An arginine stands among the small and hydrophobic side chains of one helix in the target, a STAS domain-containing protein. That helix, a second one and a nearby loop form the site for a nanobody binder. Every structure and binding effect described here is a computer prediction, with nothing measured.

Target sequence: MTADAGLPILRLGDILISGLLSDLDDTTALRFTDELTTRISDESIRGVILDISRLEIIDSFVARVLMQLAATGRLLGARMIVAGMRPAVAITLSELGLRLTGVQTALNAEQAMELLGWRRPAEAAEEAPHAS

Starting nanobody: QVQLQESGGGLVQAGGSLRLSCAASGRISDGSVMGWFRQAPGKEREFVAAILLSDGKTYDADSVKGRFAISRDNAKNTVYLQMNSLKPEDTAVYYCAAVNVDYDSGSGELRDYWGQGTQVTVSS

Numbering runs sequentially along each chain, without an antibody scheme. The arginine, target R74, forms a salt bridge with binder D112. The binder's CDR3 covers the helix around it and reaches the target loop from G97 to V103, while CDR2 extends to target D34 and T37 on the second helix. Each variant is built on and compared with the incumbent, the best design so far.

The first swap is V33R in CDR1, where the valine rests against target A71, T72 and L75. Predicted binding is sharply reduced, and the starting design stays. No reliable complex emerges, probably because a long, charged side chain fits poorly on this close, largely nonpolar patch.

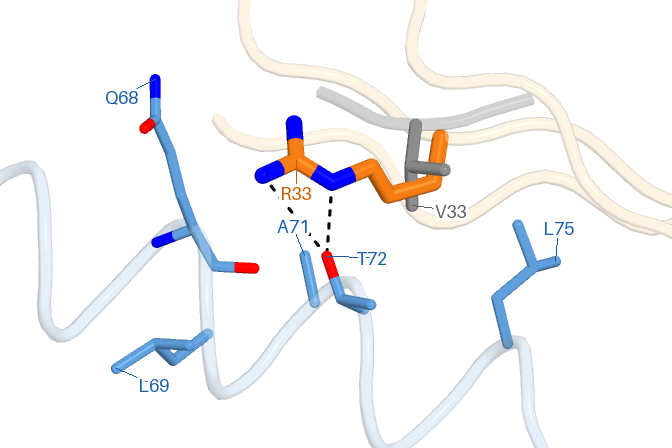
V33R beside target Q68, A71, T72 and L75, with the old side chain gray, the new one orange and target residues blue. Here and below, any dashes link polar atoms that lie close in one sampled model; some don't hold up in repeat predictions, and the text doesn't count them.

V101I alters a CDR3 valine that touches target M67. The swap is expected to help, and it enters the incumbent. Isoleucine keeps M67 and also reaches A71, while binder Y59 gains a hydrogen bond to target T37. The extra carbon likely fills spare room along the helix while preserving the branched, hydrophobic shape.

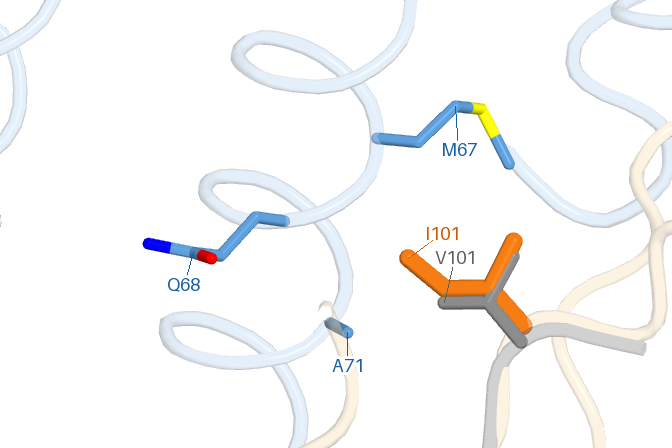
V101I with target M67, Q68 and A71.

Y59A, Y103R and L110F come together. In CDR2, Y59 hydrogen-bonds to target T37 and lies against S41, T72 and L76. In CDR3, Y103 contacts target R64 and L98, while L110 sits among target M67, A70, A71, R74 and V103 and makes a backbone hydrogen bond with T101. The set is predicted to be severely damaging and is dropped. The binder has no dependable placement, and no single swap can be blamed. Alanine would remove a ring spanning both helices, and arginine would bring positive charge near target R64.

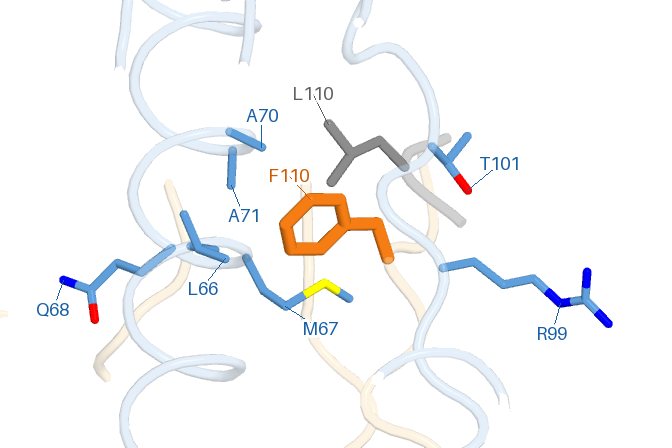
L110F with target M67, A70, A71 and T101.

The next variant pairs G31D with Y103F. The CDR1 glycine only grazes target Q68 and A71, and the tyrosine leans on target R64 and L98. This is expected to hurt badly, so neither is kept. Without a credible pose, the cost of burying an aspartate cannot be separated from that of losing the tyrosine hydroxyl.

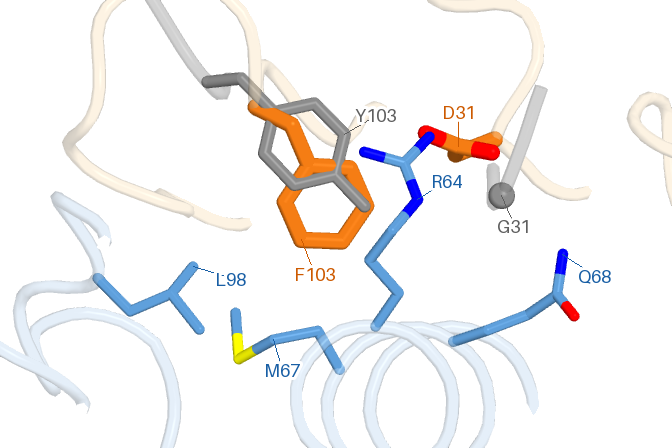
G31D and Y103F near target R64, M67, Q68 and L98.

Y103M replaces the same ring over target R64 and L98, and S107Y replaces a CDR3 serine that touches target R99. Together they are predicted to weaken binding greatly, and the incumbent stands. The model finds no convincing arrangement. Methionine lacks the ring's flat face and a tyrosine might crowd the target loop, though either explanation is untested alone.

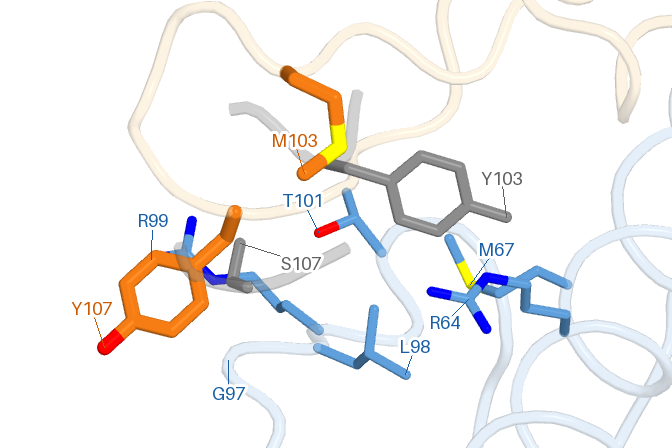
Y103M and S107Y near target R64, L98 and R99.

G31Q, made singly, puts a side chain on the glycine that skims target Q68 and A71. It is predicted to be strongly deleterious and is set aside. Q31 forms a hydrogen bond to Q68 through its backbone, while binder Y59 loses its bond to target T37. That exchange hints at a shifted fit in this background, but hardly explains so large a loss.

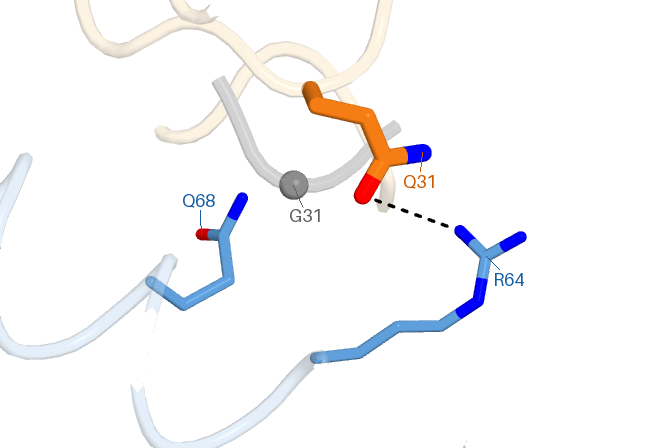
G31Q with target R64 and Q68.

G108Q changes a CDR3 glycine whose backbone pairs with that of target G97. Predicted binding is heavily reduced, and glycine stays. No trustworthy pose results. Glycine allows close approach and unusual backbone angles, and the two loops may need one or both to meet.

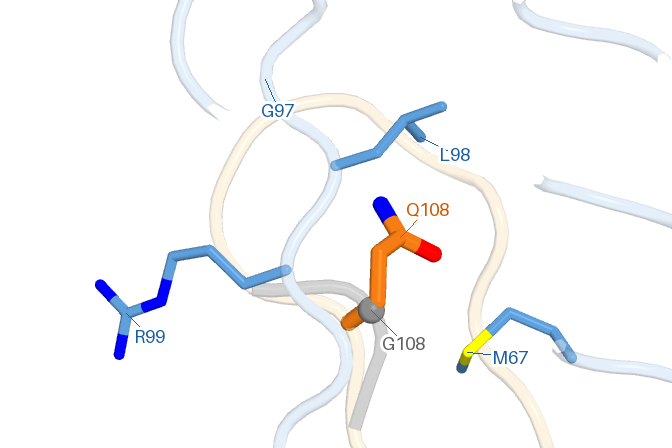
G108Q beside target G97, L98 and R99.

L110F now appears alone, replacing the leucine nestled among target M67, A70, A71, R74 and V103. It is predicted to be advantageous and joins V101I in the incumbent. Phenylalanine retains those neighbors and adds target G102, and binder F47 picks up target S41. The backbone bond to target T101 and the Y59 bond to target T37 disappear. The ring probably fills the hollow between helix and loop well enough to outweigh both. Its earlier company evidently masked a useful swap.

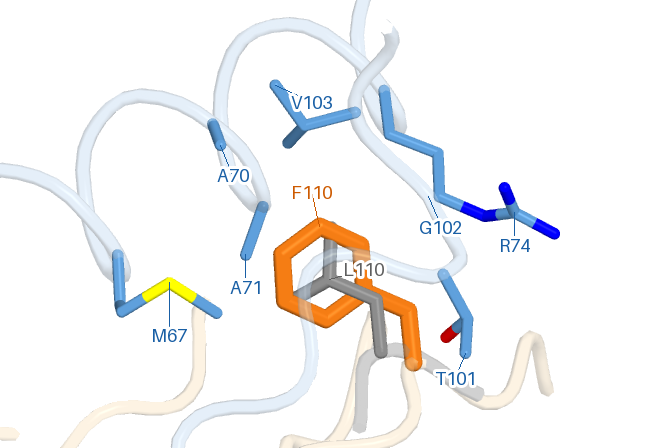
L110F among target M67, A70, A71, R74, G102 and V103.

S107H and E109Q both face the target loop. In this incumbent the serine shares a backbone hydrogen bond with target R99, and the glutamate just brushes T101. Predicted binding is essentially unchanged, and the pair is not adopted. H107 rests on R99 and makes a backbone-mediated bond to T101, while Q109 remains marginal. One loop contact seems simply to substitute for another.

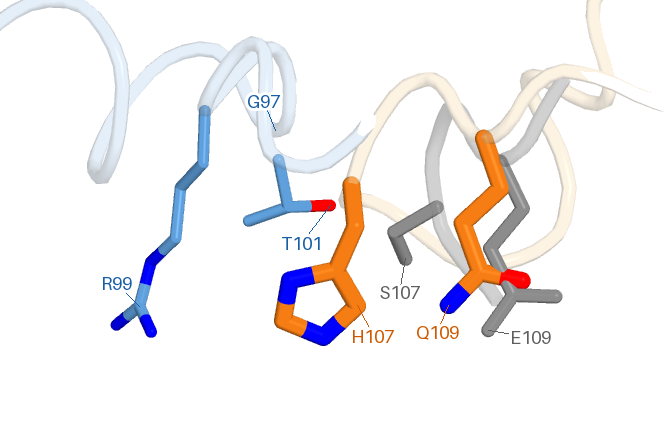
S107H and E109Q with target G97, R99 and T101.

V99F enlarges a CDR3 valine seated against target A71, R74 and L75. The swap is expected to hurt substantially and is discarded. The complex can no longer be modelled with confidence. Valine probably fills the available space already, so a ring would push the binder off the helix.

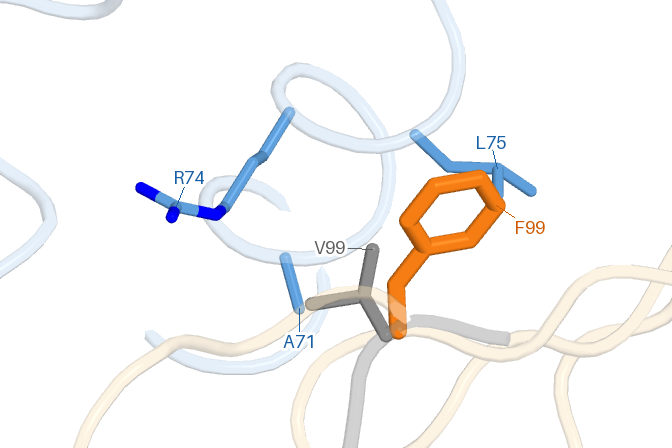
V99F laid onto the earlier design's pose, with target A71, R74 and L75.

E109N shortens the glutamate at the fringe of target T101 and removes its charge. It is predicted to be neutral, leaving the incumbent in place. Asparagine does hydrogen-bond to T101, but an exposed bond may gain little over bonds to water. The charge here appears dispensable.

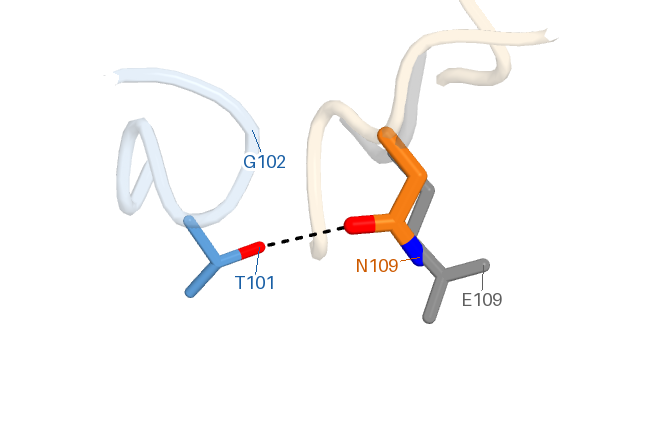
E109N with target T101 and G102.

A98G and S107G trim two CDR3 residues. The alanine has only glancing contact with target L75, and the serine pairs with the backbone of target R99. Predicted binding is improved, and both swaps carry forward. Binder G98 still only grazes L75, but G107 now pairs with the backbone of target L100, and G108 gains a backbone bond with target G102. Added flexibility may let the loops align more closely, although neither swap is isolated.

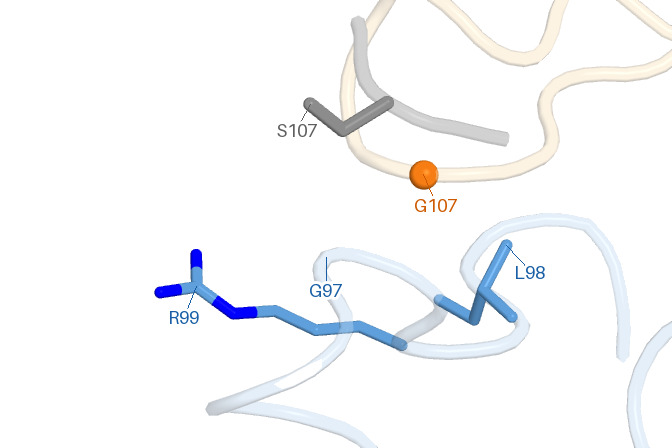
S107G beside target G97, L98 and R99.

F110L restores leucine where the ring contacts target A70, A71, R74, G102 and V103. The reversal is predicted to weaken binding markedly, so phenylalanine remains. Leucine touches M67, A70 and A71 but misses R74 and the loop, and binder Y103 loses contact with target M67. This supports the idea that the larger side chain bridges helix and loop.

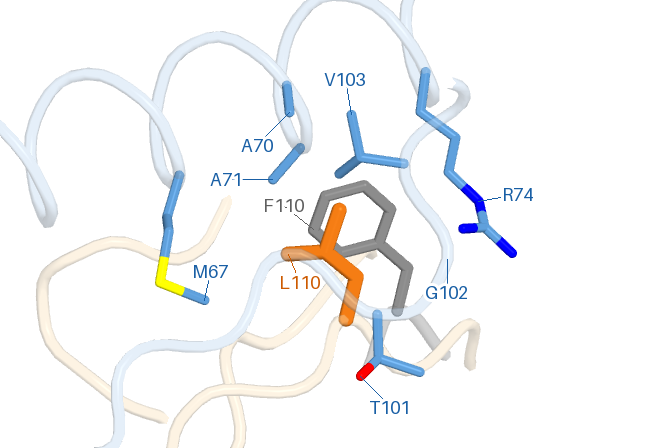
F110L with target M67, A70, A71, R74, G102 and V103.

Another variant combines G31Q, L52Q and G98L. Binder G31 lies at the edge of target Q68, L52 in CDR2 rests on target T72, and G98 skirts target L75. The combination is predicted to be beneficial and becomes the incumbent. Q31 lies against target R64, hydrogen-bonds to its backbone, and uses its own backbone to bond with Q68. Q52 contacts Q68 and hydrogen-bonds to T72, while the new leucine makes no lasting target contact.

On the second helix, binder K57 gains a bond to target T38, and Y59 trades its bond to D34 for one to T37 and touches S41. Binder D62 no longer sits near the like-charged target D42. The glutamines plausibly suit the polar stretch of the first helix, but the credit is shared. Since G31Q alone carries a large predicted penalty in an earlier background, its effect seems to depend on the surrounding sequence.

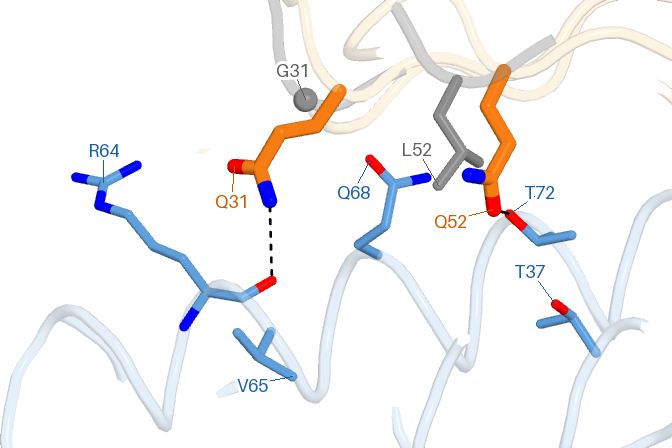
G31Q and L52Q with target R64, Q68 and T72.

V33K, A50S and Y59D make three positions more polar. V33 contacts target A71, T72 and L75, A50 in CDR2 lightly meets L75 and L76, and Y59 bonds to T37 while covering S41, T72 and L76. The trio is predicted to be highly damaging and is not retained. It yields no reliable pose. Charges beside the target leucines are a likely cause, consistent with V33R, but the individual costs are unknown.

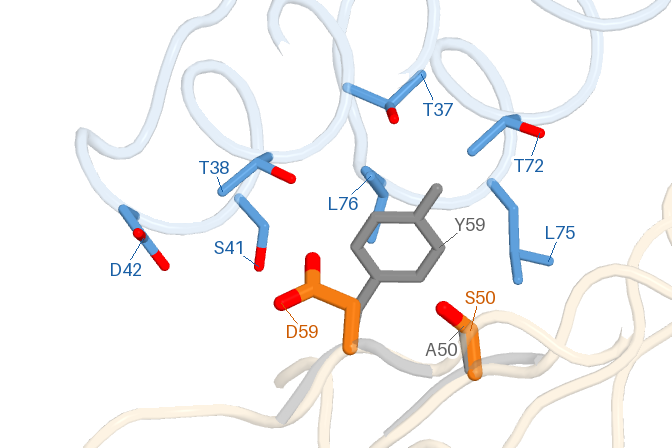
A50S and Y59D laid onto the earlier design's pose, with target T37, S41, T72, L75 and L76.

Y103N and G107N replace the ring on target R64, M67 and L98 and the glycine paired with target L100. Predicted binding is reduced, and the incumbent holds. N103 has no stable target contact, and N107 pairs with the backbone of target R99 instead. Binder G106 and E109 lose their bonds to target T101, and G108 loses its bond to G102. Lost ring packing and a slipped loop alignment could both contribute.

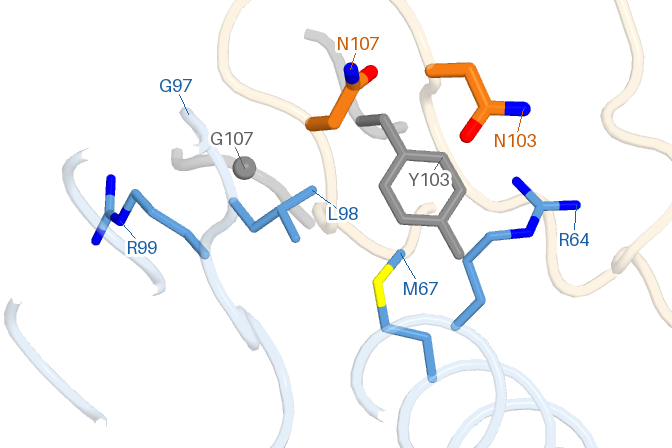
Y103N and G107N near target R64, M67, L98 and R99.

The best design carries G31Q, L52Q, A98L, V101I, S107G and L110F. Its predicted binding is far stronger than that of the starting nanobody, and its interface is modelled with confidence.

Final nanobody: QVQLQESGGGLVQAGGSLRLSCAASGRISDQSVMGWFRQAPGKEREFVAAIQLSDGKTYDADSVKGRFAISRDNAKNTVYLQMNSLKPEDTAVYYCALVNIDYDSGGGEFRDYWGQGTQVTVSS

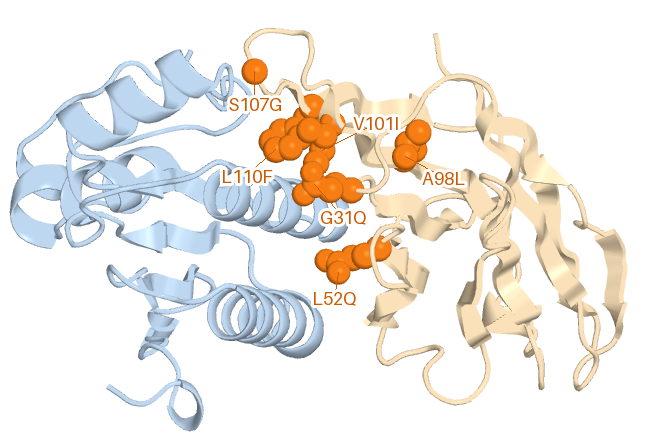
The whole final complex, with the target pale blue, the binder pale orange and side chains that differ from the start as orange spheres.

The predictions favor hydrophobic side chains sized to the target helix from M67 to L76. That means compact valines at binder positions 33 and 99, isoleucine at 101, and phenylalanine at 110 to span helix and loop. Binder F37 and F47 cover the target leucines, and salt bridges from D112 to target R74 and K57 to target D34 flank this core, though none of these four is varied. Tyrosines at binder 59 and 103 look worth keeping, with the caveat that they are only ever replaced alongside other swaps.

The target loop is best met backbone to backbone, by glycine at binder 108 and probably 107, while 109 accepts neutral amides. Near target R64, Q68 and T72, glutamines at binder 31 and 52 are favored as part of the combination that includes leucine at 98. The changes the predictions most clearly argue against are a long charged side chain at binder 33, a ring at 99, bulk at 108 and a return to leucine at 110.